The target is the bacterial GlcG protein.

Target sequence: MTMITMDEARALITFAQTEAVKIGKPMTVVVVDTGGFVVCTDRMDGARPLTPSIAHAKAYTAAIMQRPTHMLKGWAESQPGFFAQIATMGHQPIVATDGGLTLKRDGEILGGIGISGGFGHEDEEICLAALNGLGYDTNFAQWNDLRQKPKG

Starting binder sequence: MLTREEDEEEFRATHRRLLEELNRAIEAAARGEEESLEDFQEAVDRVQRNIFEYYRRQGLVPAEVQ

In silico complex, binder last:
């Protein structure tokens, strides 16, 4: 297993930026390694100033939590206080929103990608398009417990 | 002394194990198990420390940076 490279991260960002141009929405794209350390971050001209921080949090979350950020929504909704504590345990915020995807190849986790600048579904759709277009895995493990309330 | 290839293989094996442990800690935290918050934090720290040490041995991070 090799860490995601700068060249791979740039290819992902270029693909995502091309898709963002097609919908007329400037975005920030962040790619991190499996420890959540930034490999590349590019803010398109016109993307709002907070989009780098938001995209970084999405990428970080997807890498550390090992699943798309949207899969955390059920947990955040059912246990908001506990999730808020979890959210502060990393070196970046852990967020339960759309637009962060785990980077995987051949079943191996390589890091995470996050996008901010559009609606949540647009951010996530662009992430998925980049992964598909460049041959990364898009079959994420189904989260069978994160959307359930604790048993008890 | 490990060769570069042996060092990569050792990192890969350890890293995969730590990622599996982190995932189990995430699931335990989602179930609300006791001590799961502390276990999650420790699992995250182990993953990040292992990666930081890997970069440090390659000379990509100064020894005085965490």
């Amino acid at each position: 297993m090799t860490m995601i490279t700068m060249d791979e991260a740039r290819a992902l960002i270029t693909f995502a930026q091309t898709e963002a141009v097609k919908i007329g929405k400037p975005m920030t794209v962040v790619v991190v390694d499996t420890g959540g350390f930034v490999v590349c971050t590019d803010r398109m001209d016109g993307a709002r100033p907070l989009t780098p921080s938001i995209a970084h949090a999405k990428a970080y979350t997807a890498a550390i939590m090992q699943r798309p950020t949207h899969m955390l929504k059920g947990w955040a909704e059912s246990q908001p206080g506990f999730f808020a504590q979890i959210a502060t345990m990393g070196h970046q915020p852990i967020v339960a929103t759309d637009g962060g995807l785990t980077l995987k190849r051949d079943g191996e986790i390589l890091g995470g990608i996050g996008i901010s600048g559009g609606f949540g579904h647009e951010d996530e759709e662009i992430c998925l398009a980049a992964l598909n277009g460049l041959g990364y895995d898009t079959n994420f493990a189904q989260w069978n417990d994160l959307r359930q309330k604790p048993k008890g | 002394m490990l060769t570069r290839e042996e060092d990569e293989e050792e990192f890969r094996a350890t890293h995969r194990r730590l990622l599996e442990e982190l995932n189990r800690a995430i699931e335990a935290a989602a179930r609300g198990e006791e001590e799961s918050l502390e276990d999650f934090q420790e699992a995250v720290d182990r993953v990040q420390r292992n990666i930081f040490e890997y970069y440090r041995r390659q000379g990509l991070v100064p020894a005085e940076v965490q």

All structures and outcomes described here are model predictions, not experimental measurements.

What does p.Ile26Tyr/p.Arg31His do to the starting binder?

Prediction: It ranks far lower. In the binder's first helix, Ile26 rests against target Met65, while Arg31 has no lasting contact. The variant cannot be placed reliably on the target. The bulky tyrosine is the likelier cause, though this round cannot separate the two substitutions.

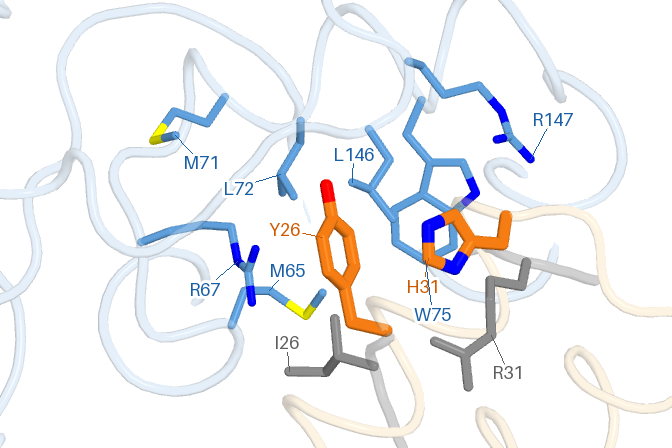
p.Ile26Tyr/p.Arg31His near target Met65, Arg67 and Trp75, with old side chains gray, new ones orange and target residues blue. These views use one predicted model apiece and draw its polar contacts as dashes; some don't hold up in repeat predictions, and the text doesn't count them.

How does p.Leu37Val, in the second helix, compare?

Prediction: The ranking is about the same, and the starting design stays. Leu37 lies against target Phe82, Gln85, Ile86 and Met89. The shorter valine reaches only Phe82 and Met89, which apparently suffices on this largely hydrophobic patch.

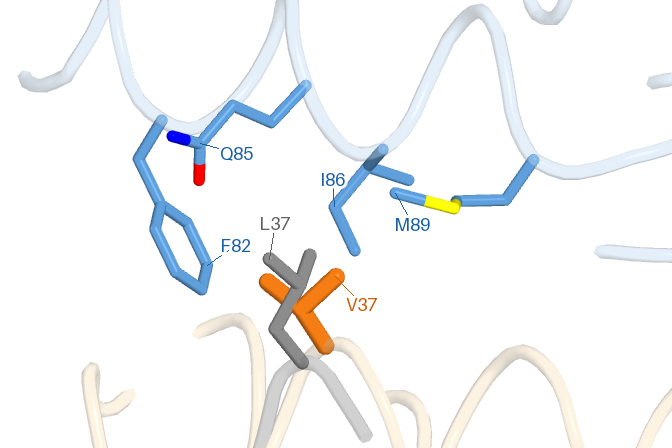
p.Leu37Val with target Phe82, Gln85, Ile86 and Met89.

What comes of p.Ile26Leu?

Prediction: This design ranks lower. Leucine keeps target Met65 and adds Trp75 and Trp143, but elsewhere binder Arg12 loses target Met1 and binder Gln48 stops packing against target Gly35. The two side chains are equal in size, so isoleucine's branching may suit the site better.

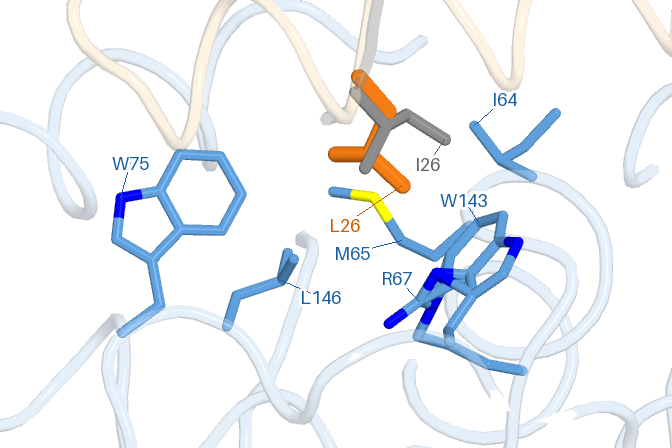
p.Ile26Leu with target Met65, Trp75 and Trp143.

What is the effect of p.Gln48His, in the second helix?

Prediction: It ranks higher and becomes the best design so far. Like glutamine, histidine hydrogen-bonds to target Tyr60 and the Gly35 backbone, and sits against Gly35 and His91. It gives up the Phe37 contact and the hydrogen bond to His91. These losses do not explain the gain, though a rigid polar ring may fit the site well.

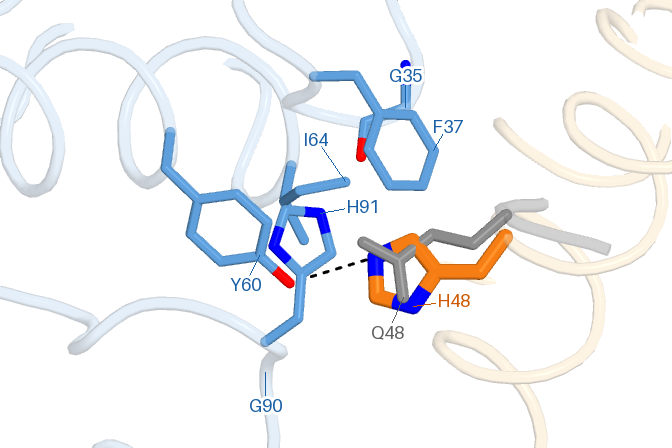
p.Gln48His with target Gly35, Phe37, Tyr60 and His91.

What happens with p.Ile26Tyr alone?

Prediction: The design ranks far lower. Once again, replacing the isoleucine that touches target Met65 leaves no trustworthy binding arrangement. Tyrosine is enough to cause this without a change at binder position 31, probably because its ring is too large for the space.

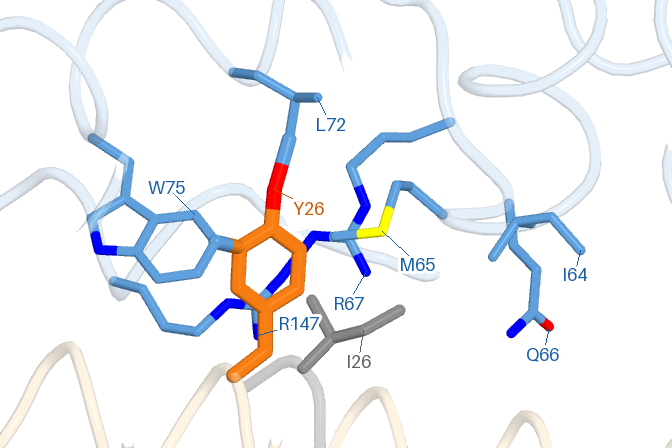
p.Ile26Tyr with target Met65, Arg67 and Trp75.

How does p.Ala29Leu, in the first helix, fare?

Prediction: It ranks lower. Binder Ala29 nestles against target Trp75 and Phe82, and leucine extends to Ile86 as well. However, binder Leu37 loses target Gln85, and binder Phe40 loses target Ile86 and Met89. The larger side chain seems to displace its neighbors from the patch they share.

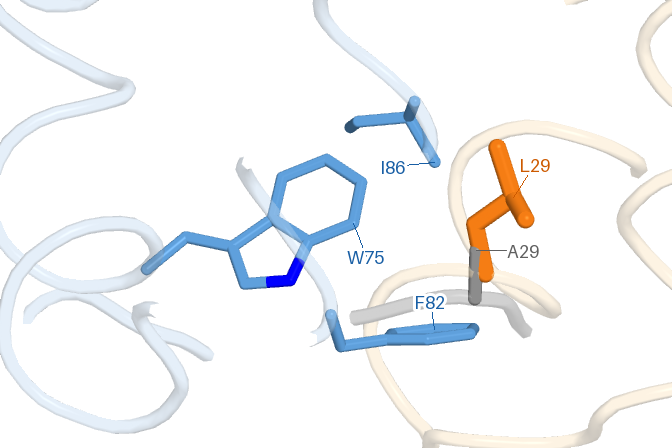
p.Ala29Leu with target Trp75, Phe82 and Ile86.

Where does p.Tyr55His leave the design?

Prediction: Its rank is essentially unchanged, so the substitution is not kept. Tyr55, in the second helix, touches target Met3 and hydrogen-bonds to Asp33, whereas histidine holds no stable contact. Those interactions look dispensable, although a new hydrogen bond from binder His48 to target His91 may compensate.

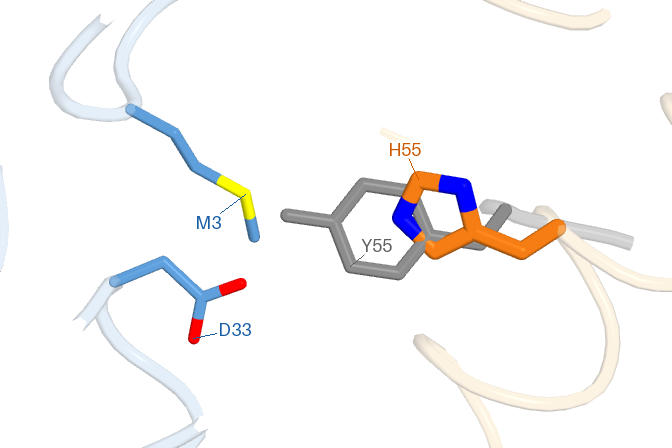
p.Tyr55His with target Met3 and Asp33.

What follows from p.Val44Ile/p.Ile51Val, both in the second helix?

Prediction: The pair ranks higher and is carried forward. Val44 only grazes target Tyr60, Ile64 and Met89, while the longer isoleucine settles against Ile64. Val51 keeps target Gly35 and Phe37 but releases Met3 and Asp33, and binder Tyr54 now meets Met3. Binder His48 loses its hold on target Gly35. Hydrophobic bulk may be better distributed, but neither substitution can be credited alone.

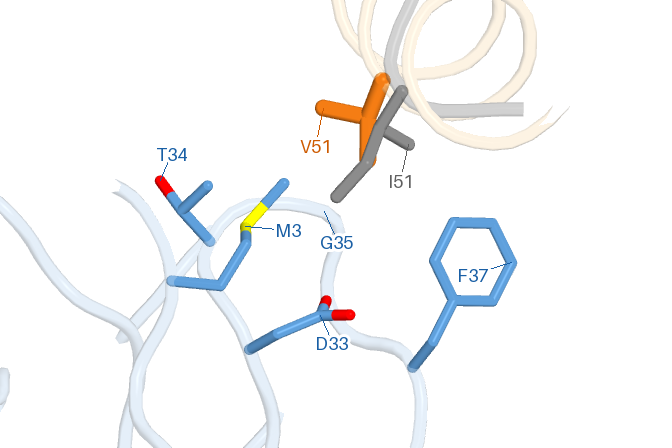
p.Ile51Val with target Met3, Asp33, Gly35 and Phe37.

How does the second helix respond to p.Phe40Ile/p.Ile44Tyr?

Prediction: The result ranks far lower. Ile40 retains target Ile86 and Met89 but trades Met65 and Ile94 for Trp75 and Phe82. Tyr44 keeps target Ile64, adds Tyr60, Met89 and Gly90, and hydrogen-bonds to Tyr60. The large ring may push the helix out of position despite these added contacts, though either substitution could be responsible.

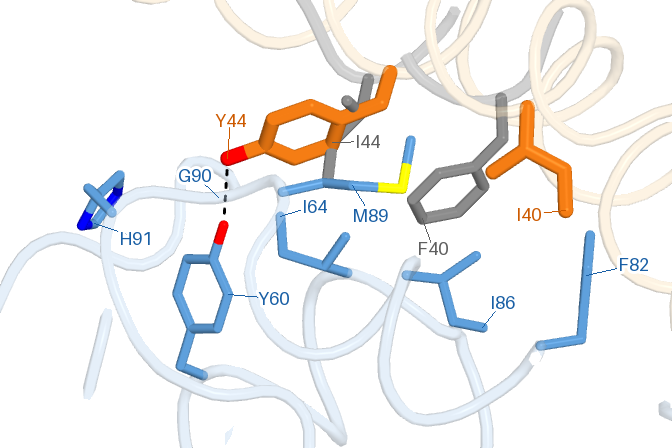
p.Phe40Ile/p.Ile44Tyr with target Tyr60, Ile64, Phe82, Ile86 and Met89.

What does p.Asn23Gln do in the first helix?

Prediction: The variant ranks lower. Both amides hydrogen-bond to target Arg67, so the contacts offer no explanation. Glutamine's extra methylene may make the same bond harder to hold in a good geometry.

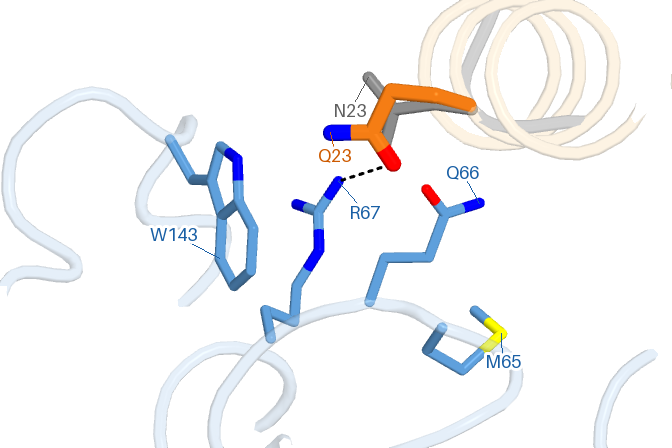
p.Asn23Gln with target Gln66 and Arg67.

And p.Leu22Tyr, in the same helix?

Prediction: It ranks far lower. Leu22 leans on target Ile64, and tyrosine spreads onto Met65 too. Binder Phe40 then loses target Met65 and Ile94 and meets Trp75, while binder Leu37 loses target Ile86. The ring appears to crowd the hydrophobic center of the interface.

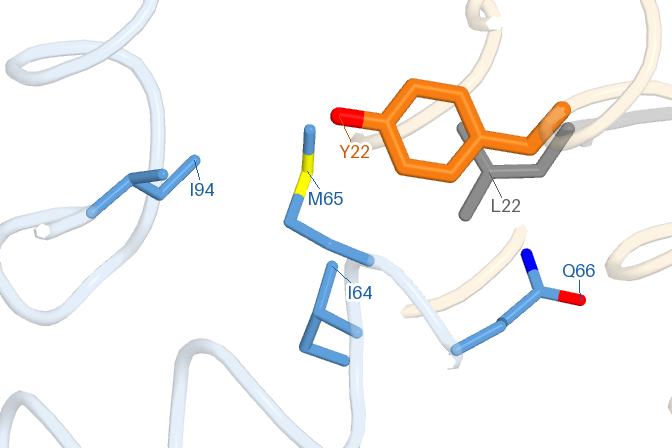
p.Leu22Tyr with target Ile64, Met65 and Ile94.

How does p.Tyr55Gln compare with the best design so far?

Prediction: The two rank about level, and tyrosine stays. Glutamine preserves the contact with target Met3 and the hydrogen bond to Asp33, though it no longer packs against Asp33. An aromatic ring seems unnecessary here.

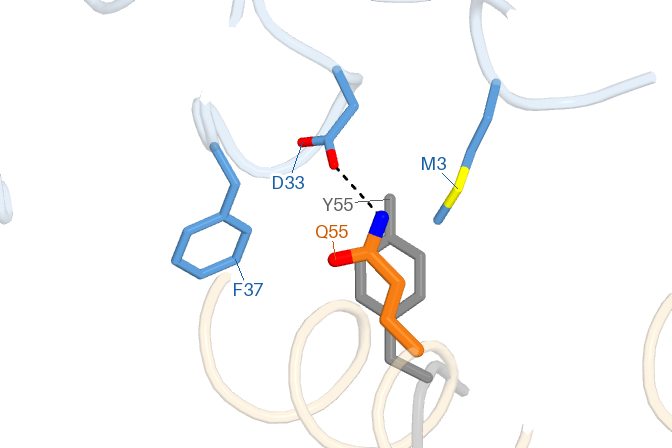
p.Tyr55Gln with target Met3, Asp33 and Phe37.

What about p.Tyr55Trp?

Prediction: Again the rank hardly moves, and tyrosine stays. Tryptophan also touches target Met3 and hydrogen-bonds to Asp33. Since histidine fares similarly without either contact, this position probably contributes little.

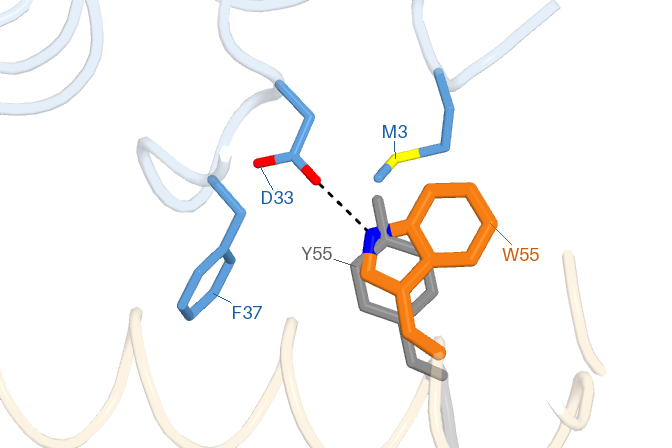
p.Tyr55Trp with target Met3, Asp33 and Phe37.

What results from p.Ala29Val/p.Arg31Asn?

Prediction: This combination ranks lower. Binder position 31 makes no regular contact before or after. Val29 adds target Ile86 to alanine's Trp75 and Phe82, while binder Leu37 loses target Gln85. The resemblance to Leu29 suggests crowding, but an effect of Asn31 cannot be excluded.

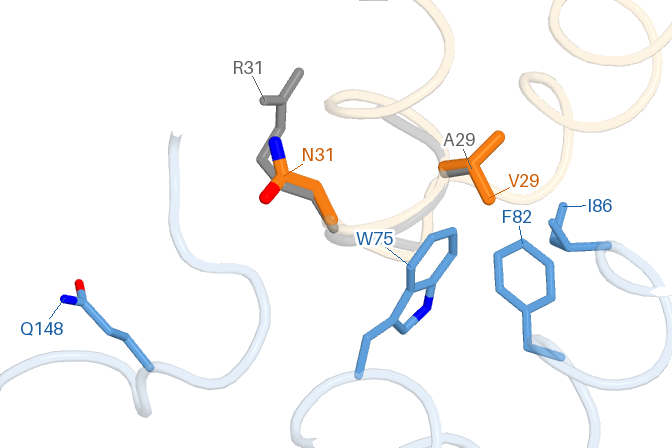
p.Ala29Val/p.Arg31Asn with target Trp75, Phe82 and Ile86.

How does p.Phe40Leu turn out?

Prediction: The ranking holds roughly steady, and phenylalanine is retained. Leucine keeps target Ile86 and Met89 but lets go of Met65 and Ile94, while binder Ile44 shifts from target Ile64 to Met89. A smaller hydrophobic side chain can evidently serve here.

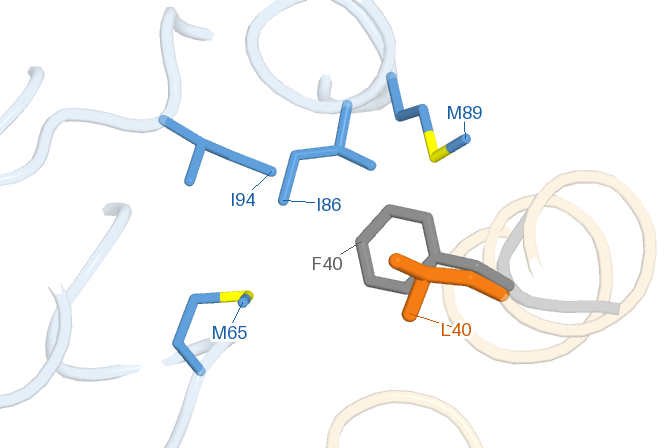
p.Phe40Leu with target Met65, Ile86, Met89 and Ile94.

What is the outcome of p.Arg16Lys, in the first helix?

Prediction: It ranks much the same and is not adopted. Arginine's salt bridge to target Glu108 disappears, and lysine finds no consistent partner. That bridge may matter little, or a new one between binder Glu27 and target Arg67 may offset its loss.

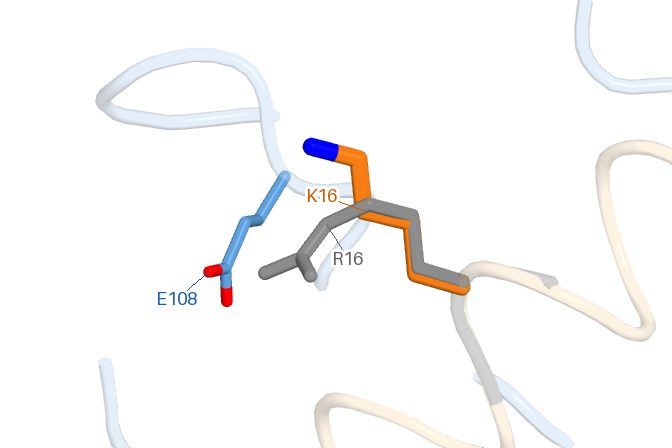
p.Arg16Lys with target Glu108.

What does p.Gln41Lys bring to the second helix?

Prediction: It ranks higher, giving a new best design so far. Lysine lies along target Met89, as glutamine does, and adds a hydrogen bond to its backbone. Binder Asp45 gains a hydrogen bond to target His91, and binder His48 and Phe52 meet target Phe37, though His48 loses its bond to target Tyr60. Lysine plausibly suits the site because its carbon chain can cover the methionine while its amine reaches a backbone carbonyl.

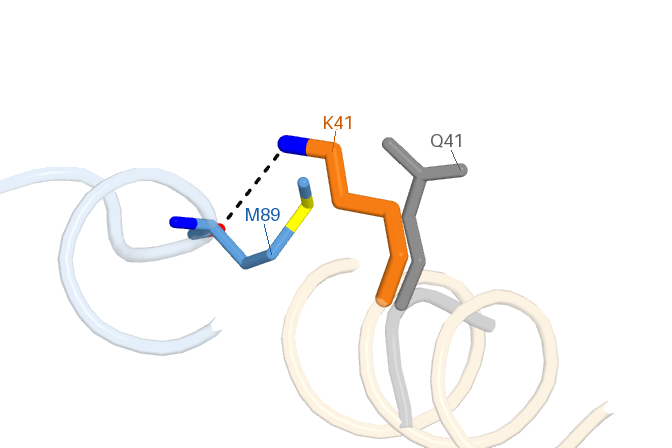
p.Gln41Lys with target Met89.

What happens with p.Lys41Leu?

Prediction: Leucine ranks lower, so lysine stays. It still touches target Met89, but its side chain cannot form the hydrogen bond. Binder Phe40 also moves from target Met89 and Ile94 toward Trp75 and Phe82, and binder Leu37 loses target Ile86. This supports the idea that lysine's polar tip helps position the helix.

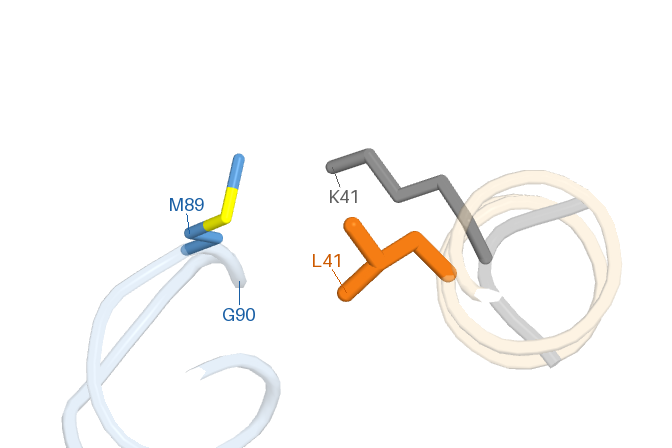
p.Lys41Leu with target Met89 and Gly90.

Which design is best overall?

Prediction: The one carrying p.Gln41Lys/p.Val44Ile/p.Gln48His/p.Ile51Val, all in the second helix. It ranks far higher than the start, and its interface is modelled with confidence.

Final binder sequence: MLTREEDEEEFRATHRRLLEELNRAIEAAARGEEESLEDFKEAIDRVHRNVFEYYRRQGLVPAEVQ

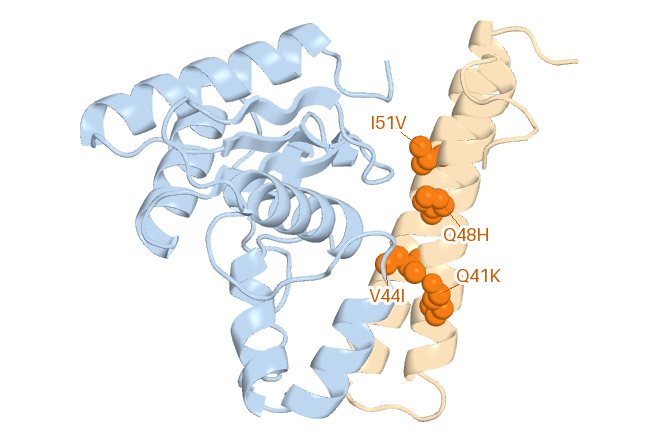
The final complex, with the target pale blue, the binder pale orange and side chains that differ from the start as orange spheres.

What does this target want from a binder?

The predictions favor closely fitted hydrophobic side chains against the target's helices. In the binder's first helix, that means Leu22 on target Ile64, Ile26 on Met65 and a small Ala29 against Trp75 and Phe82. In the second, binder positions 37 and 40 cover the patch around target Phe82, Ile86 and Met89, and tolerate valine and leucine respectively. Binder Ile44 on target Ile64 and binder Val51 on target Gly35 and Phe37 are favored as a pair.

Among polar residues, the predictions prefer the short Asn23 facing target Arg67, Lys41 reaching the backbone of target Met89, and His48 beside target Phe37 and His91. Binder position 55 accepts varied side chains, and position 16 accepts lysine as well as arginine.

The predictions argue against tyrosine at binder position 22 or 26, leucine at 26 or 41, glutamine at 23, extra bulk at 29, and Ile40 combined with Tyr44. Several of these gain contacts yet rank lower, so a side chain is best judged by how well it fits alongside its neighbors.